The starting design is a nanobody set against a mostly helical patch of RuvC, a Holliday junction nuclease from Bacillales.

Target sequence: MPRYVGIDPSTKTGFVVLDEDGEVWEARELEGLGENPERMHYLICQVGELIQPGDRVAIEGFGFASQRGFELGGIGWGIRLNLYARDIRYTEIAPSQLKKFTGAGGTAAKEVVAVETYKRWGFQHKSNNVTDAFVLAQIVRAMHEPVKLIKVQQEVIQKLRG

Starting nanobody: QVQLQESGGGLVQAGGSLRVSCAASGRISYFAAIAWFRQAPGKEREFLAAMFITGRTEYGDSVRGRFTISRDYAKNSVDLQLDGLRPEDTAVYYCAAQFMYSNSLGEGAFDYWGQGTQVTVSS

Backbone model:
């Protein structure tokens, strides 16, 4: 079974796995344990353990503000470096691309993104990080499966392909 | 240098049981995985069992159903319960730790090693 994995790095990291048909197999919010640096290491190792070789992975790219947050930057790079060391490729997806793929505007508020995600896929979750991870997984799935896309989604996929 | 210490080895009769323990100089929650290996004279080092940071376990085929790995945060140890011991289980038993999660459970995927504890099973 192909696995399409979406990761929204955060102190409460969103993690979603979809199959080739877009059915949700995992949708969870992951946290660290204890205090830093142990807390960050625990979180990064959890994410790494849940990702399998051969997974098609999408990770939300750093936003402007998130690069100024040392903890978020550390979590984000820790996950990426673990995948890099394991030869697991991943797709970077800008926050605006994530938002556009839902059908919302590229600067849309989180509440609009959640509403559009529900309208489009019937998916909802109490965690915005899990909702974002779900959309990321849908994007990477759309890069590899024959998914019917609206025009704005096609534009997002075309730009990610190069 | 390795900062893992095995204990609990010794001499035991065939069919007997033994518990080996691995203590780490730092918290065991610092490692993505802690595993047990063994090496008999003239043989390659053999994977026995692993305990991952999430609590997931893996076992080598030769010991599945006879050996049980467990983790105790209060004692800061990862233990291997050795049941139904046979003379061919005679070996040096090693604790190993993997700092960052890897795709592999081969010995090369482990960053830290203990000095080992001898387990001898008499007939």
């Amino acid at each position: 079974m192909p696995r399409y994995v979406g990761i929204d790095p955060s102190t409460k990291t969103g993690f979603v796995v979809l199959d080739e048909d877009g059915e949700v197999w995992e949708a969870r919010e992951l946290e660290g344990l204890g205090e830093n640096p142990e807390r960050m290491h625990y979180l990064i190792c959890q994410v790494g353990e849940l990702i399998q070789p051969g997974d098609r992975v999408a990770i939300e790219g750093f936003g402007f503000a998130s690069q100024r947050g040392f903890e978020l930057g550390g979590i984000g790079w820790g996950i990426r470096l673990n995948l890099y060391a394991r030869d697991i490729r991943y797709t970077e997806i800008a926050p605006s691309q994530l938002k556009k793929f839902t059908g919302a505007g590229g600067t849309a508020a989180k509440e609009v993104v959640a509403v559009e995600t529900y309208k489009r896929w019937g998916f909802q979750h109490k965690s915005n990080n899990v909702t974002d991870a779900f959309v990321l997984a849908q994007i990477v799935r759309a890069m590899h499966e024959p998914v019917k896309l609206i025009k704005v989604q096609q534009e997002v996929i075309q730009k990610l392909r190069g | 240098q390795v900062q893992l210490q095995e204990s609990g080895g010794g001499l035991v009769q065939a069919g007997g049981s033994l518990r080996v323990s691995c203590a780490a100089s730092g918290r065991i929650s610092y490692f993505a995985a802690i595993a047990w290996f063994r090496q008999a004279p003239g043989k390659e080092r053999e994977f026995l069992a692993a305990m991952f940071i999430t609590g997931r376990t893996e076992y080598g085929d030769s010991v599945r159903g006879r050996f049980t790995i467990s983790r105790d945060y209060a004692k800061n140890s990862v233990d291997l319960q050795l049941d139904g011991l046979r003379p061919e289980d005679t070996a040096v038993y090693y604790c190993a730790a993997q700092f960052m999660y890897s795709n592999s459970l081969g010995e090369g995927a482990f960053d830290y090693w203990g000095q080992g504890t001898q387990v001898t099973v008499s007939s």

Residues are numbered sequentially along each chain, not by an antibody scheme. All structures and outcomes here are predicted by a model, and none is measured.

In CDR1, R27 forms a salt bridge with target E38, Y30 meets target E38 and H41, and A32 rests on target C45. In CDR2, I53 lies against target Y42 and C45, while F52, T54 and R56 gather around target E49, the last in a salt bridge. In CDR3, F99 sits at target H41, Y101 spans target G48, E49, N82 and R86, and N103 reaches target P53 and R86. Every substitution is in the nanobody, and each mutant is made from and compared with the working design, the best so far.

What do S29->N and Y30->F do together? S29 has no steady contact, while Y30 leans on target E38 and hydrogen-bonds to target H41 through its backbone.

Result: The mutant is expected to be a stronger binder and becomes the working design. N29 grazes target E38 and H41, and F30 keeps the backbone bond but loses the E38 contact. These small shifts do not explain the gain, and neither substitution can be credited alone.

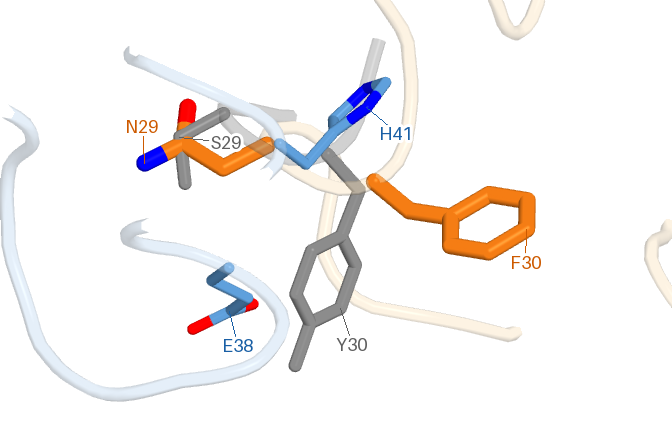
S29->N and Y30->F near target E38 and H41, with old side chains gray, new ones orange and target residues blue. In every panel, a dashed line is a polar contact in that particular model; the description keeps to bonds found in a majority of the models.

F52 lies against target E49. How does F52->M compare?

Result: Predicted affinity is about unchanged, and F52 stays. M52 makes the same contact, suggesting that a flexible nonpolar chain can stand in for the ring.

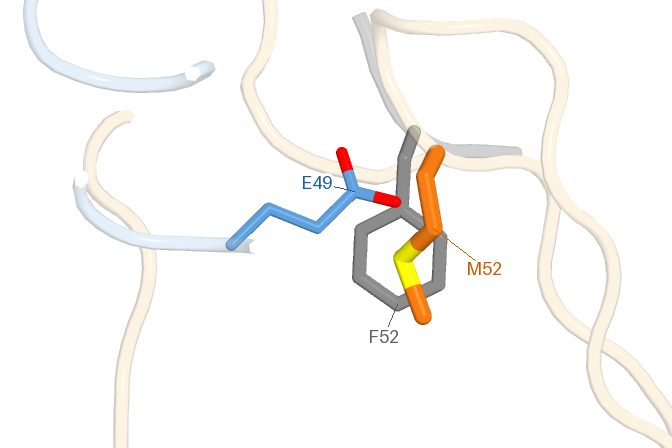
F52->M beside target E49.

Y101 touches target G48, E49 and R86, and its backbone hydrogen-bonds to target N82. What follows from Y101->W?

Result: A large predicted loss. The model cannot place the mutant reliably, so its contacts are unknown. The larger ring system may not fit here.

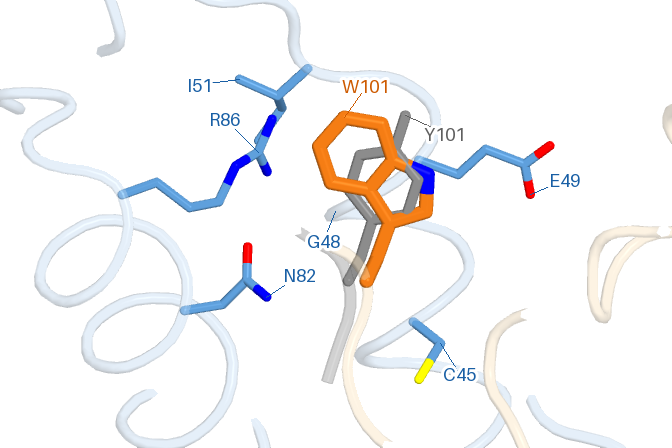
Y101->W with target G48, E49, N82 and R86.

Next door, M100 rests on target N82. What is the effect of M100->L?

Result: The mutant scores far below the working design, with an uncertain binding position. Leucine is also hydrophobic, but its shorter, branched shape may suit the space poorly.

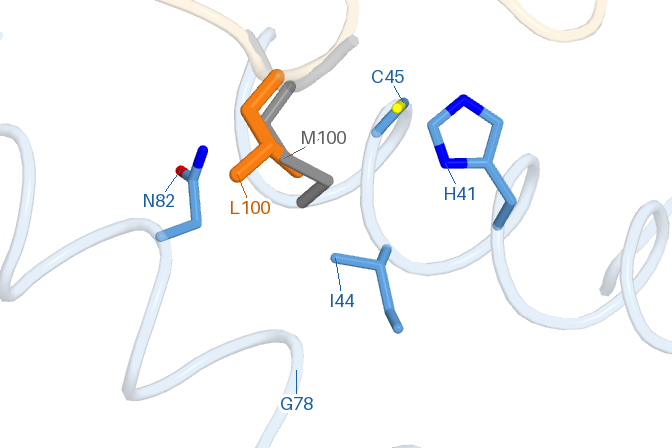
M100->L with target H41, I44, C45 and N82.

F99 sits against target H41 and hydrogen-bonds to it through the backbone. What about F99->H?

Result: This is predicted to impair binding. H99 keeps both interactions, and binder M100 gains contact with target C45, so the contacts do not account for the loss.

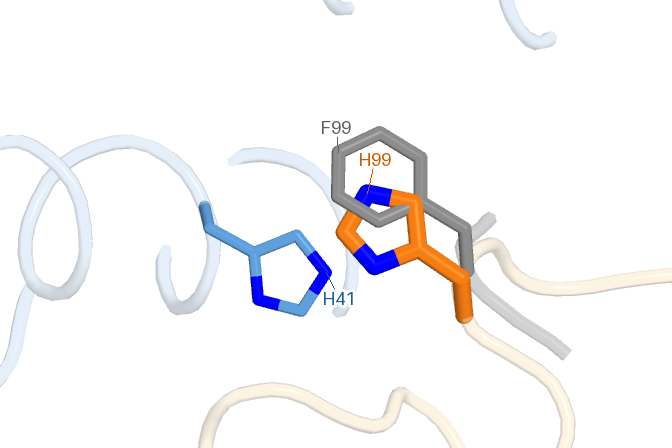
F99->H beside target H41.

N103 touches target P53 and R86, hydrogen-bonding to the arginine's backbone and side chain. How does N103->T fare?

Result: Predicted affinity decreases, and no dependable arrangement emerges. Threonine may be too short to bond with R86, a shortfall that could matter with this version of CDR3.

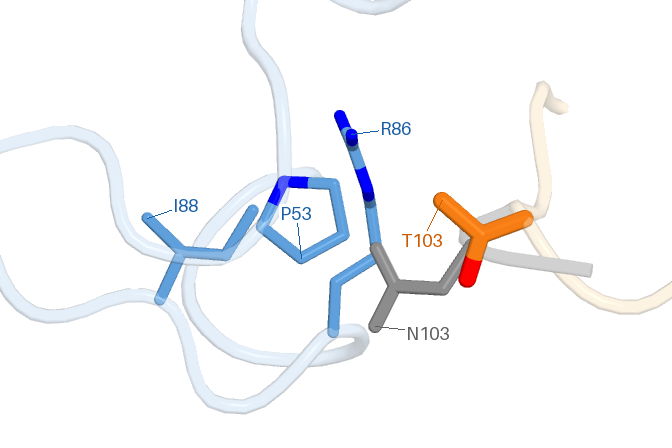
N103->T with target P53, R86 and I88.

In the working design, I53 lies against target Y42. What happens with I53->G?

Result: The mutant is expected to be a much weaker binder, and its placement is uncertain. Glycine probably gives up useful hydrophobic contact and loosens CDR2.

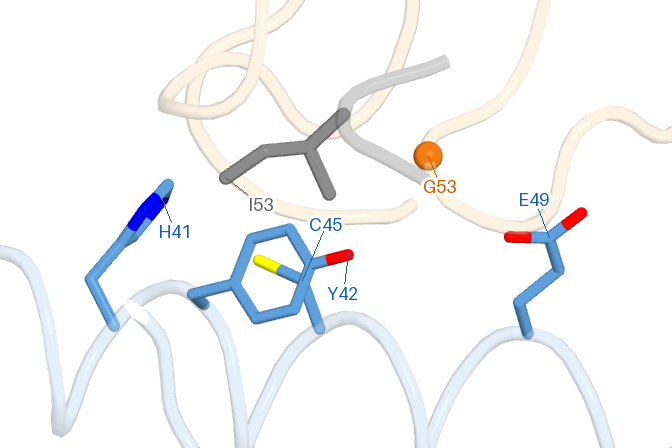
I53->G with target Y42 and C45.

Return to M100, which touches target N82. What does M100->W do?

Result: A predicted gain, and W100 is carried forward. It lies across target H41, I44 and C45. Its broad, flat ring probably covers helix surface that methionine and leucine cannot.

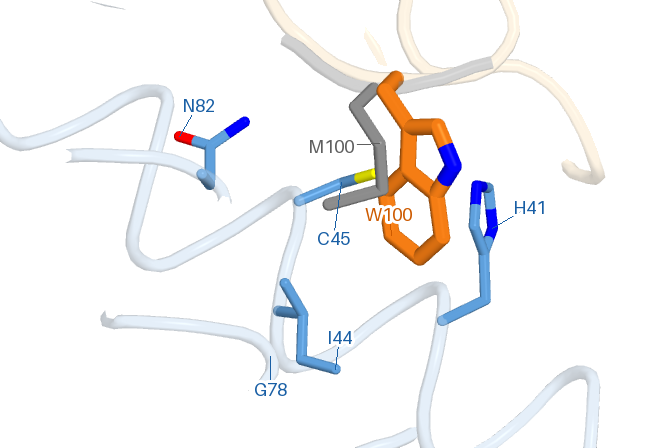
M100->W with target H41, I44, C45 and N82.

With W100 in place, F99 still touches and backbone-bonds to target H41. How does F99->H fare now?

Result: It scores level with the working design, so F99 stays. H99 preserves the H41 interactions. Binder N29 gains contact with target E38 and a backbone bond to H41, while binder I53 loses contact with target C45. Histidine offers no advantage in either setting.

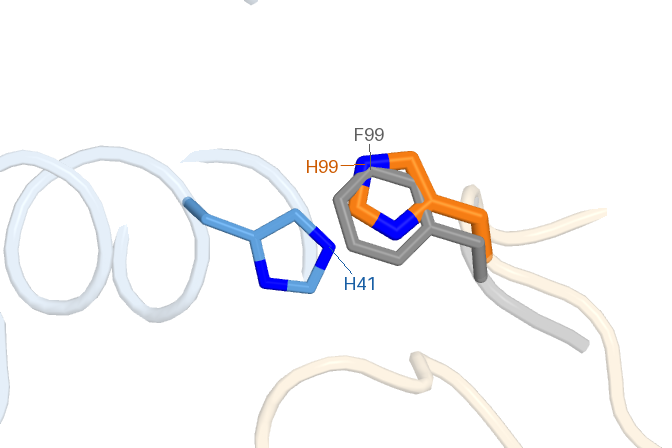
F99->H beside target H41, in the design carrying W100.

T54 touches target Q46 and E49, hydrogen-bonding to E49 through both side chain and backbone. What comes of T54->D?

Result: Predicted affinity decreases sharply, and the model settles on no trustworthy complex. Aspartate lacks the hydroxyl donor and brings negative charge beside a glutamate, so repulsion is a likely cause.

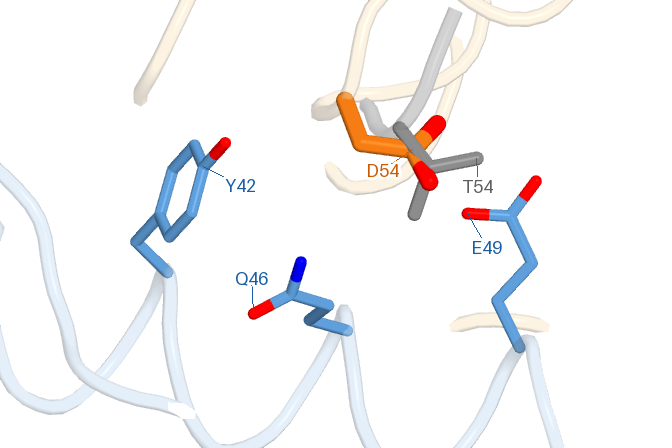
T54->D with target Y42, Q46 and E49.

Y101 still lies along target G48, E49 and R86, with its backbone bond to target N82. What does Y101->N change?

Result: This is predicted to improve binding, and N101 joins the working design. It hydrogen-bonds to target N82 and the backbone of target C45, and touches C45, G48 and R86. A compact amide appears to suit these polar partners better than a bulky ring.

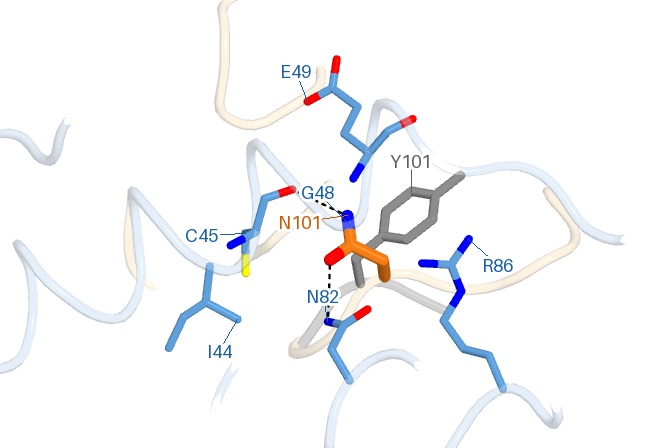
Y101->N with target C45, G48, E49, N82 and R86.

N103 now touches target P53 and retains its hydrogen bonds to target R86. What does N103->T do alongside W100 and N101?

Result: Predicted affinity holds about steady, and N103 stays. T103 keeps the P53 contact but loses the R86 bonds. The remodelled loop may depend less on those bonds than the earlier one did.

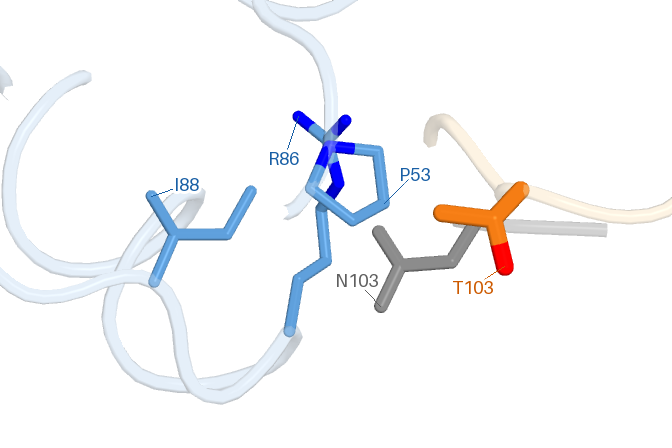
N103->T with target P53 and R86, in the design carrying W100 and N101.

A32 rests on target C45, and F52 on target E49. What happens when A32->F is paired with F52->N?

Result: A large predicted loss. F32 touches C45 and E49, and N52 hydrogen-bonds to E49. However, binder F30 loses its bond to target H41, while binder I53 and T54 lose contact with target C45 and Q46 respectively. Added bulk at 32 may displace the loops, though either substitution could be responsible.

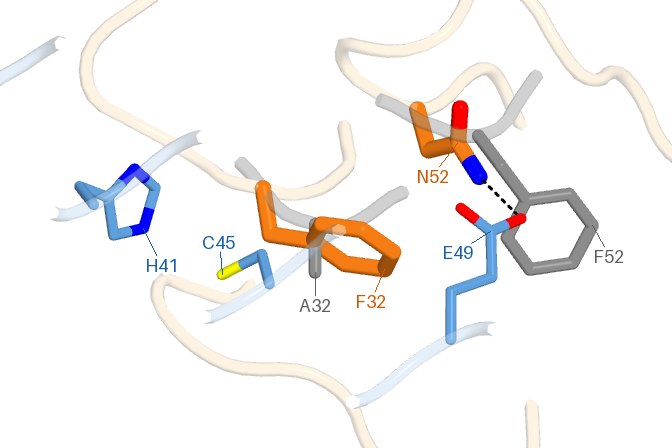
A32->F and F52->N with target H41, C45 and E49.

F52 meets target E49, and I53 touches target Y42 and C45. How do F52->W and I53->K fare together?

Result: The mutant scores far below the working design. W52 stays on E49. K53 keeps the old contacts and hydrogen-bonds to target H41 and, through its backbone, E49. Binder N103 also bonds to the backbone of target I51. But binder F30 loses its H41 bond, and binder A32 and N101 lose their packing against C45. The longer side chains may disrupt their neighbours, though their effects cannot be separated.

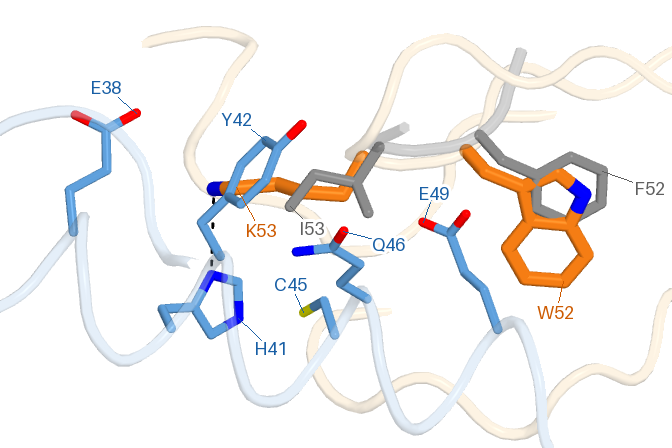
F52->W and I53->K with target H41, Y42, C45 and E49.

F30 backbone-bonds to target H41, while N101 bonds to target C45 and N82 and touches target G48 and R86. What do F30->Y and N101->F do?

Result: The mutant is expected to be a weaker binder. Y30 keeps the backbone bond, and binder N29 gains contact with target Y42. F101 sits much as tyrosine did, without the amide's hydrogen bonds. Losing those is a plausible cause, but Y30 may contribute.

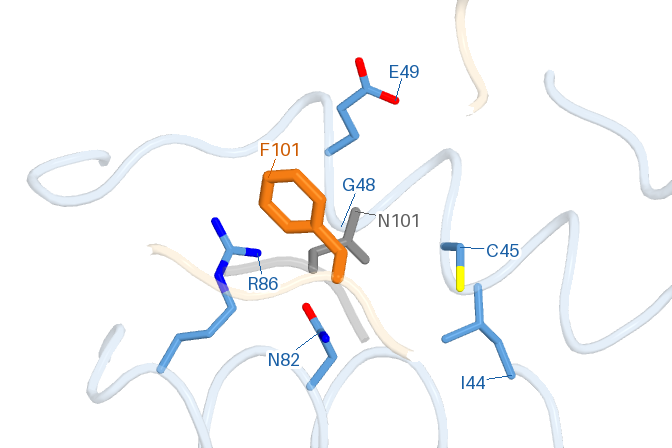
N101->F with target C45, G48, E49, N82 and R86.

N103 remains against target P53, bonded to target R86. What follows from N103->W?

Result: Predicted affinity decreases. W103 only skims P53 and R86, and binder N101 loses its R86 contact. Threonine is tolerated here without the hydrogen bonds, so bulk is the likelier problem.

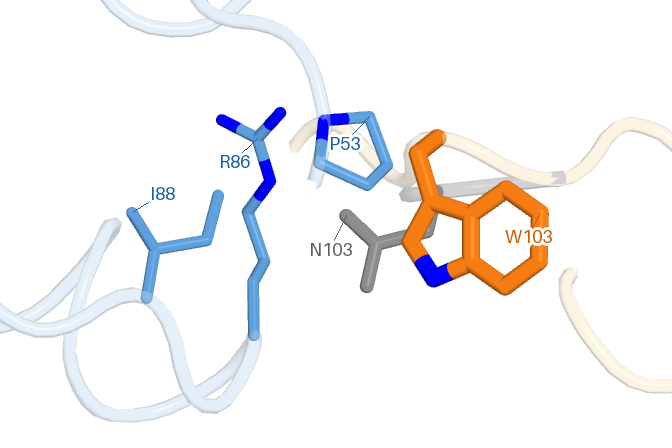
N103->W with target P53, R86 and I88.

From those same contacts with target P53 and R86, what does N103->D do?

Result: A large predicted gain, and D103 is kept. It stays against P53 and forms a salt bridge with R86. Aspartate is nearly the shape of asparagine, so the gain probably comes from its charge pairing with the arginine.

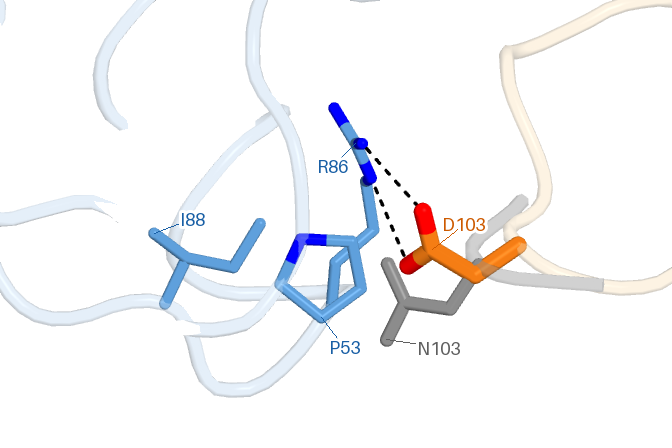
N103->D with target P53, R86 and I88.

This mutant is the best design overall, carrying S29->N, Y30->F, M100->W, Y101->N and N103->D. It scores far above the starting design, and its interface is predicted with confidence.

Final nanobody: QVQLQESGGGLVQAGGSLRVSCAASGRINFFAAIAWFRQAPGKEREFLAAMFITGRTEYGDSVRGRFTISRDYAKNSVDLQLDGLRPEDTAVYYCAAQFWNSDSLGEGAFDYWGQGTQVTVSS

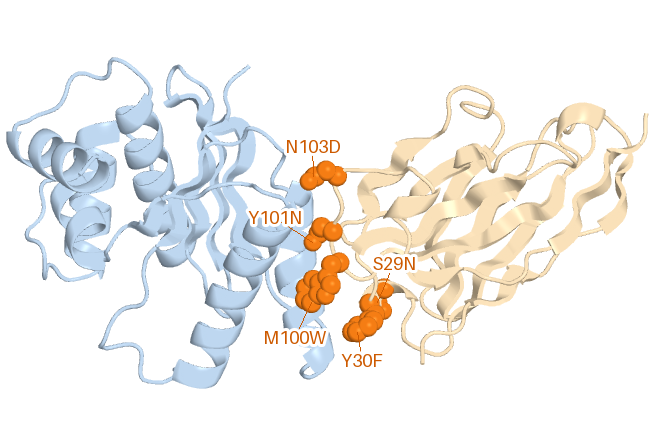
The final complex, with the target pale blue, the binder pale orange and side chains that differ from the start as orange spheres.

The predictions favor a binder that covers the target's helical face and complements the charges around it. In CDR3, that means a broad aromatic at 100 over target H41, I44 and C45, a small amide at 101 bonding to target C45 and N82, and a compact acid at 103 facing target R86, with F99 retained at target H41. In CDR2, they favor a nonpolar residue at 52, isoleucine at 53 against target Y42 and C45, and threonine's hydroxyl at 54 toward target E49. R27 and R56 keep their salt bridges to target E38 and E49, though neither is varied, and N29 and F30 are supported only as a pair.

The predictions disfavor leucine at 100, large rings at 101 or 103, glycine at 53 and an acid at 54. They also disfavor the paired changes that add bulk at 32 or at 52 and 53, where new contacts come at the expense of existing ones.